The target is a phage regulatory CII family protein from Mailhella, possibly a single domain of it.

Target sequence: MKRRTEAMLFHDFSMLVQDVVVSAPCGVQMLARRVGKTYPTLMREVNPYDKGAKLGADTLLNIMLVSRDVRPLEYMAQLMGLRLERMPGKEEGE

Starting nanobody, numbered sequentially along the chain: QVQLVESGGGLVQPGRSLRLSCAASGYDLSDGIVAWYRQAPGKQRELVASIFSSGFTNYADSVKGRFTISRDNGKNTVYLQMNSLKPEDTAVYYCNVPVYDYWGQGTQVTVSS

Folding the sequences together gives this model.
């Protein structure tokens, strides 16, 4: 069986980040404002099918901090052969 | 030696359900992400669903609300419950462990009237 390509990984990661954005508890319009983007710009940057827009690492970090959803970080850790653990005294969702 | 074995595929009519299983040996599926991919003839392999060690899940838009991924750690098995099946779901379904790029040989799902 052929190995997974880098293109597949980027597509799958973008799908995951898009889901984080549209599922954000504060709503996608508020999330965009809090990460310093217009709504249309953010939606282009997380669209797995958009060839022209790229999601910056700083925007990705802010998406996770605002949404409190760390699935993108867990995905990256797993691809690097690592697992995440919650630090003592740090409650999930904070 | 790691093996992933998919099962549960078959021929079904539209609107019916199937449950796929991915049983692992030589690797603990609770340690990381497990994913289901599918590939239809002439198309690229696409992600269907994934389940994270944390219990979080992710789904392709085309299957949201119809498919559910789950894990039974006692049986070292990951499931894909596929409800309201459509002809567009016809494909070979593969189990994958992304961290080591392990793949099963696949199970055929055919949805036709």

All structures and changes in binding described here come from a computer's assessment of predicted interfaces, and none has been measured.

The first design carries Phe52→Trp/Val99→Leu in the nanobody and is strongly disfavored by the calculation. Originally, Phe52 in CDR2 rests against the target's Leu16, Arg71, Glu74 and Tyr75, while Val99 in CDR3 touches target Gln78. With both enlarged, no reliable complex emerges. Crowding is plausible, but either substitution could be responsible.

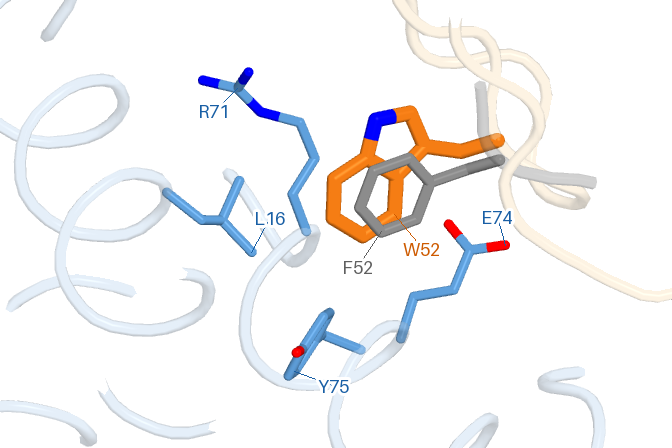
Phe52→Trp beside Leu16, Arg71, Glu74 and Tyr75, with the old side chain gray, the new one orange and target residues blue. Here and below, any dashes link polar atoms that lie close in one sampled model; the discussion ignores those that don't recur across predictions.

Asp101→Val, in CDR3, is predicted to impair binding severely. The aspartate forms salt bridges with target Arg3 and Arg4 and a hydrogen bond to the Arg4 backbone. Valine's side chain can do neither, which may be why the model finds no convincing pose.

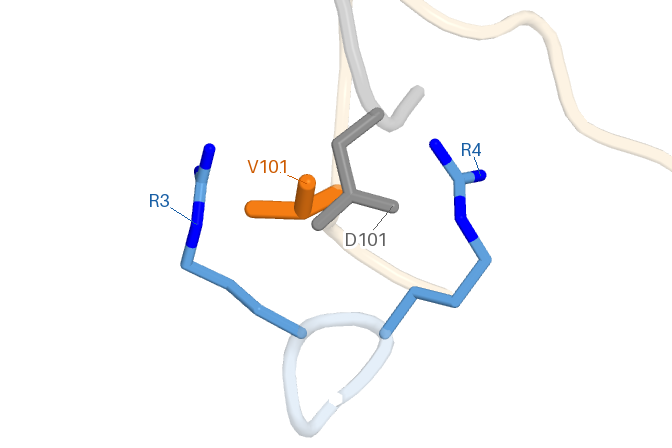
Asp101→Val laid onto the earlier pose, with target Arg3 and Arg4.

Gly32→Tyr, in CDR1, is predicted to be harmless but no help. Glycine only grazes target Gln78, and the much larger tyrosine does no more. Nearby, the nanobody's Asp31 gains a backbone hydrogen bond to Gln78, while its Tyr94 loses touch with target Met1. The starting design remains the incumbent.

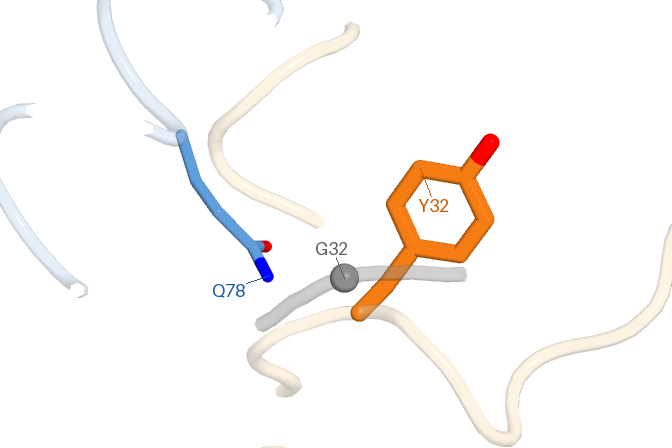
Gly32→Tyr near target Gln78.

With Asp101→Trp, the predicted effect is strongly negative. The indole offers far more surface than aspartate but no negative charge for target Arg3 and Arg4, and the nanobody again has no dependable placement.

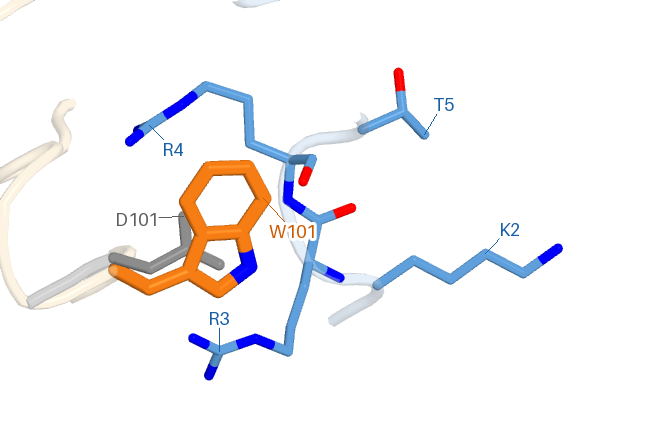
Asp101→Trp superimposed on the earlier pose, with target Lys2, Arg3, Arg4 and Thr5.

Phe56→Ser, in CDR2, is predicted to improve binding greatly and becomes the incumbent. Both side chains lie against target Arg71, so the contacts do not explain the gain. Perhaps a small polar residue fits beside this charged helix more comfortably than a phenyl ring does.

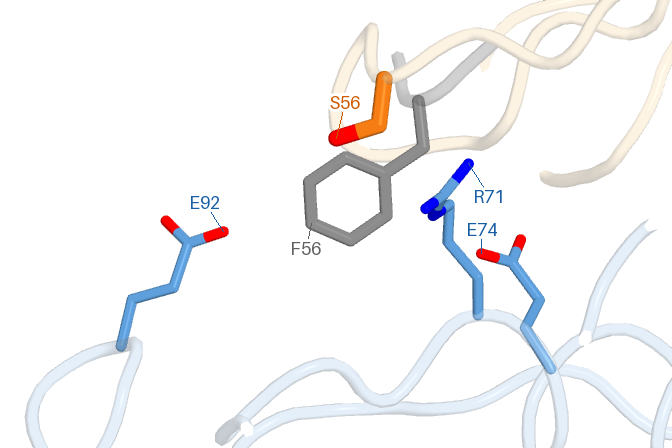
Phe56→Ser with target Arg71, Glu74 and Glu92.

Predicted affinity is far lower for Phe52→Asp/Thr57→Arg, which yields no trustworthy pose. In the incumbent, Phe52 covers target Leu16, Arg71 and Glu74, and Thr57 makes a backbone hydrogen bond to Arg71. The substitutions would put an acid near Glu74 and a base near Arg71 while removing an aromatic surface. Any of these could hurt, and the design cannot separate them.

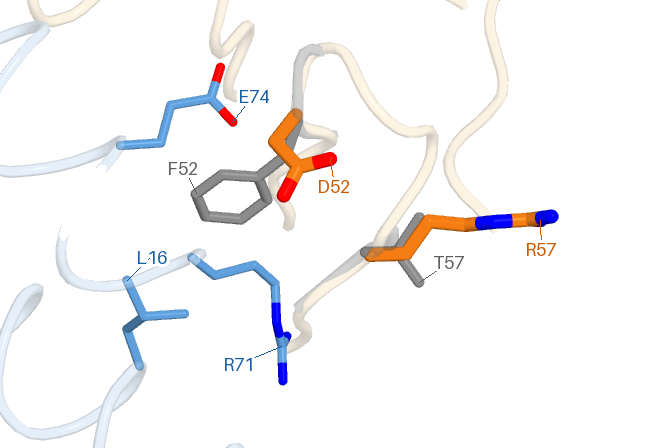
Phe52→Asp/Thr57→Arg placed on the earlier pose, with target Leu16, Arg71 and Glu74.

The calculation disfavors Ser56→Thr/Asn96→Leu. Threonine keeps serine's contact with target Arg71. In CDR3, leucine replaces Asn96's hydrogen bond to target Arg4 with nonpolar contact, and the nanobody's Pro98 and Asp101 settle against target Gln78 and Arg4, respectively. The extra packing brings no net benefit, though the cost could arise at either position.

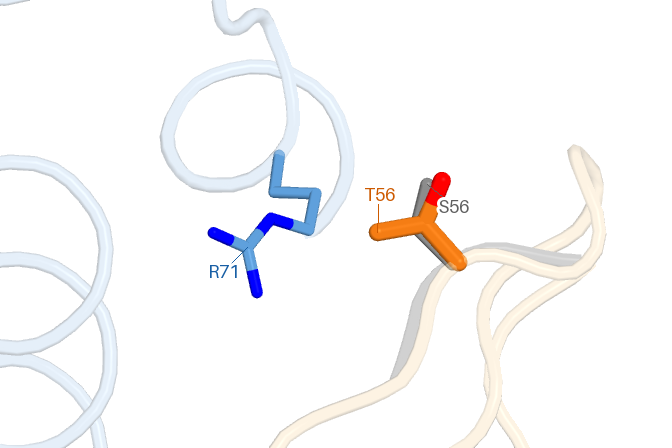
Ser56→Thr next to target Arg71.

Asp101→Tyr is predicted to be very harmful, leaving no credible complex. In the current incumbent, the aspartate retains its hydrogen bond to the target's Arg4 backbone but no steady salt bridge. Tyrosine's hydroxyl apparently cannot stand in for it. Together with valine and tryptophan, this suggests a need for a short, acidic hydrogen-bond acceptor here.

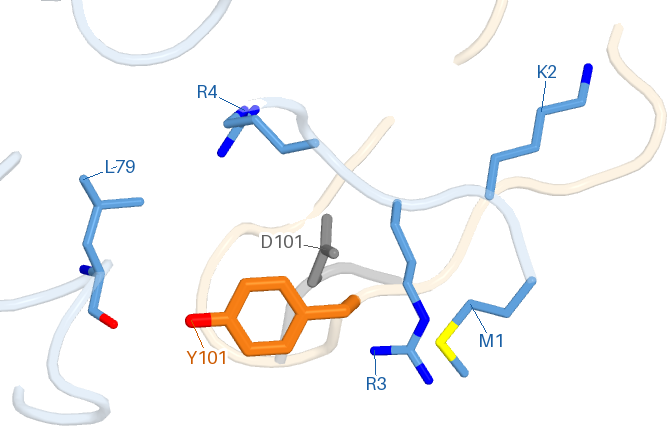
Asp101→Tyr overlaid on the earlier pose, with target Met1, Lys2, Arg3, Arg4 and Leu79.

For Asn58→Leu, in CDR2, the predicted effect is positive. Asparagine touches only target Leu16, whereas leucine spreads across Met15, Leu16 and Asp19, probably giving this partly hydrophobic helix face a better partner. The salt bridge from the nanobody's Asp101 to target Arg3 also returns. This design takes over as the incumbent.

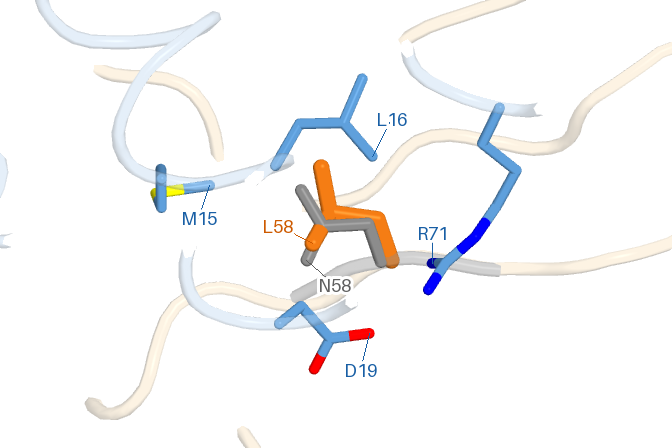
Asn58→Leu with target Met15, Leu16, Asp19 and Arg71.

Ser53→Thr, also in CDR2, leaves predicted affinity essentially unchanged. Threonine preserves serine's backbone and side-chain hydrogen bonds to target Glu74 and adds some packing there, while framework contacts around target Lys2 shift. The shared hydroxyl seems sufficient, and serine stays.

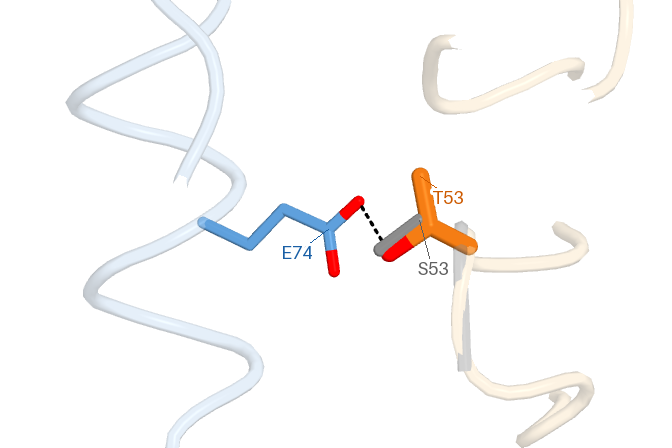
Ser53→Thr beside target Glu74.

The calculation is indifferent to Val99→Ala. Valine touches target Gln78 and Gly81, and alanine keeps only Gln78. The Gly81 contact therefore appears to be worth little, but with nothing gained, the incumbent stands.

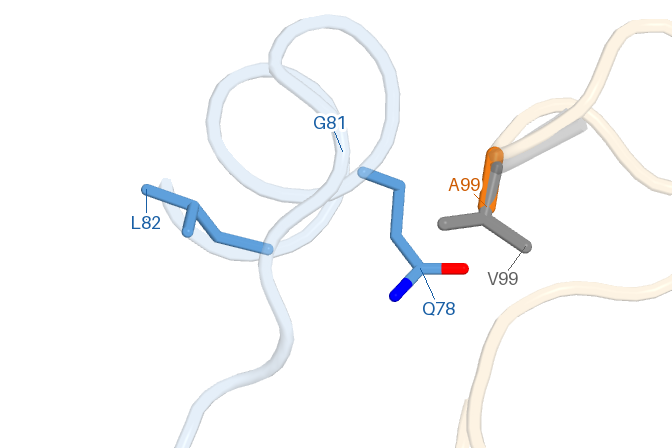
Val99→Ala with target Gln78, Gly81 and Leu82.

Ser53→Thr/Pro98→Leu has a neutral predicted effect and is not kept. Threonine engages target Glu74 as it did alone. In CDR3, Leu98 retains proline's backbone hydrogen bond to target Arg4 and adds packing against Arg4, Tyr75, Gln78 and Leu79. Meanwhile, the backbone hydrogen bond to Gln78 passes from the nanobody's Ile33 to Asp31. That rearrangement may offset the added packing.

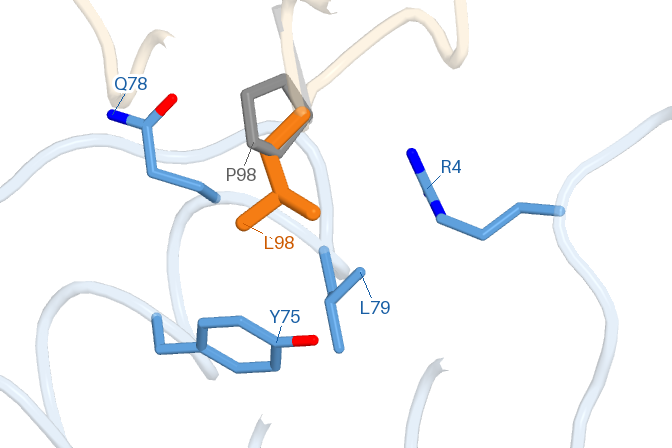
Pro98→Leu among target Arg4, Tyr75, Gln78 and Leu79.

Predicted affinity falls sharply with Ile33→Tyr in CDR1. Isoleucine fits against target Glu74, Tyr75 and Gln78. Tyrosine holds the latter two, including the backbone hydrogen bond to Gln78, but loses Glu74. The nanobody's Ser53 also loses its backbone bond to Glu74, and its Arg45 releases target Lys2 and Met8. Despite new contacts from Phe52 and Ser54 in CDR2, the ring seems to unsettle the wider interface.

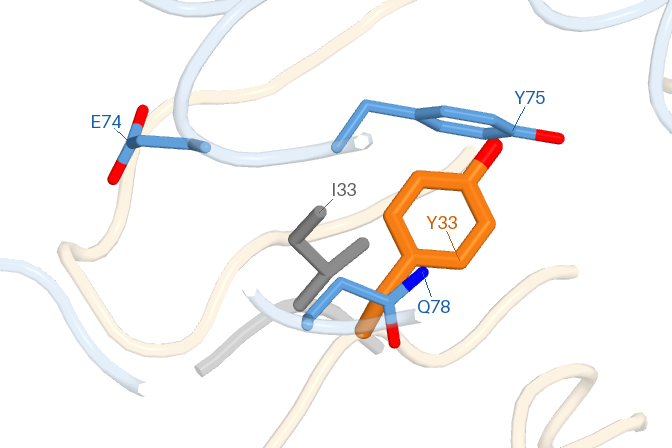
Ile33→Tyr against target Glu74, Tyr75 and Gln78.

Val99→Gln is predicted to impair binding. Glutamine keeps target Gln78 and loses Gly81, but so did alanine, at no cost. Likelier explanations are a longer polar side chain that finds no hydrogen-bond partner, or the accompanying loss of the bond between framework Arg45 and the target's Lys2 backbone.

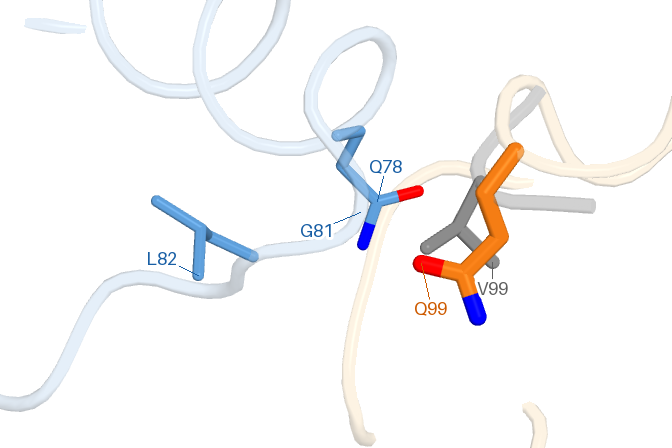
Val99→Gln near target Gln78, Gly81 and Leu82.

With Leu58→Ile, predicted affinity is lower. Isoleucine still meets target Leu16 and Asp19 but no longer reaches Met15. Since the two side chains are isomers, shape probably matters as well as hydrophobicity, with branching close to the backbone fitting less well.

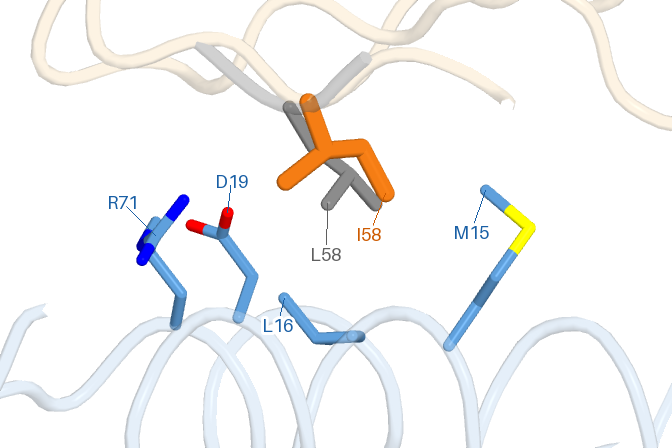
Leu58→Ile with target Met15, Leu16, Asp19 and Arg71.

Asn96→His/Pro98→Leu is predicted to be helpful and becomes the incumbent. Histidine gives up asparagine's hydrogen bond to target Arg4 and makes no stable contact with the target, and the nanobody's Asp101 loses its salt bridge to Arg3. Leu98 keeps the backbone bond to Arg4 and nestles against target Tyr75, Gln78 and Leu79. That packing is a tempting explanation, but Leu98 brought no gain alongside Thr53, so the credit belongs to the pair.

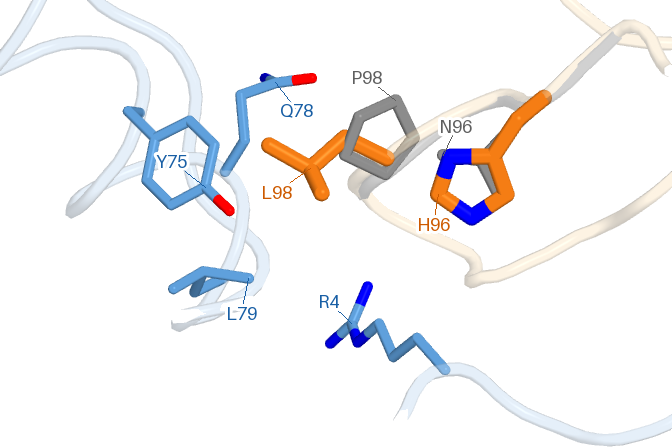
Asn96→His/Pro98→Leu with target Arg4, Tyr75, Gln78 and Leu79.

Ile33→His/Phe52→Trp is heavily disfavored by the calculation. Histidine keeps the backbone bond to target Gln78 but lies against only Tyr75, giving up isoleucine's packing with Glu74 and Gln78. Tryptophan retains phenylalanine's contacts and adds a hydrogen bond to the target's Arg71 backbone. The nanobody's Leu58 touches target Met15 again, but Leu98 and Asp101 loosen their hold on target Arg4. The result echoes the earlier ring at position 33, although tryptophan may share the blame.

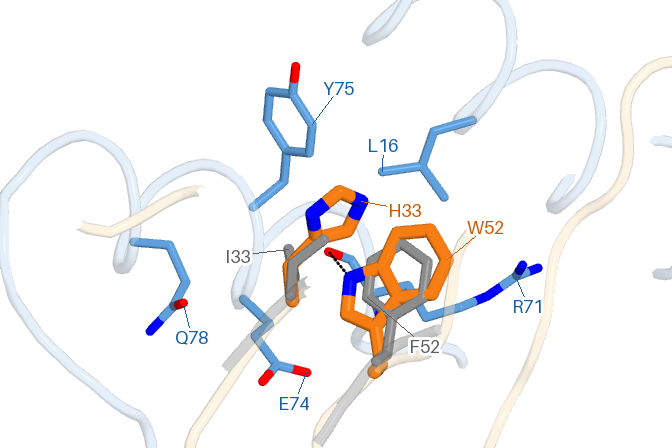
Ile33→His/Phe52→Trp with target Leu16, Arg71, Glu74, Tyr75 and Gln78.

The best design overall carries Phe56→Ser/Asn58→Leu/Asn96→His/Pro98→Leu. Its interface is modelled with confidence, and its predicted affinity is far higher than that of the starting nanobody.

Final sequence: QVQLVESGGGLVQPGRSLRLSCAASGYDLSDGIVAWYRQAPGKQRELVASIFSSGSTLYADSVKGRFTISRDNGKNTVYLQMNSLKPEDTAVYYCHVLVYDYWGQGTQVTVSS

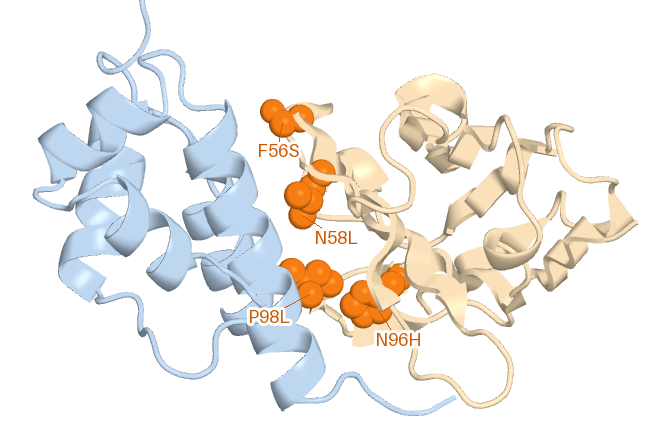
The final complex, with the target pale blue, the nanobody pale orange and the substituted side chains as orange spheres.

The predictions favor a binder that covers the target's helices with compact hydrophobic side chains and meets its charged residues with small polar ones. Along the helix running from target Arg71 to Leu79, that means Ile33, a hydroxyl at 53 for Glu74 and serine rather than phenylalanine at 56, with Phe52 bridging to target Leu16. Leu98 adds cover there and is favored together with His96, while position 99 accepts valine or alanine. Against target Leu16 and Asp19, position 58 prefers leucine to asparagine or isoleucine.

At the target's basic N-terminus, the calculation wants Asp101, whose hydrogen bond to the Arg4 backbone persists even as its salt bridges come and go. Framework Tyr37, Arg45, Leu47 and Trp103 also engage this end of the target, from Lys2 to Asp12, and the nanobody's Asp31 pairs with target Arg83, though none of these was varied. The predictions argue against hydrophobic or aromatic residues at 101, rings at 33 and glutamine at 99. They also suggest leaving Phe52 alone, with the caveat that it was only ever replaced alongside another substitution.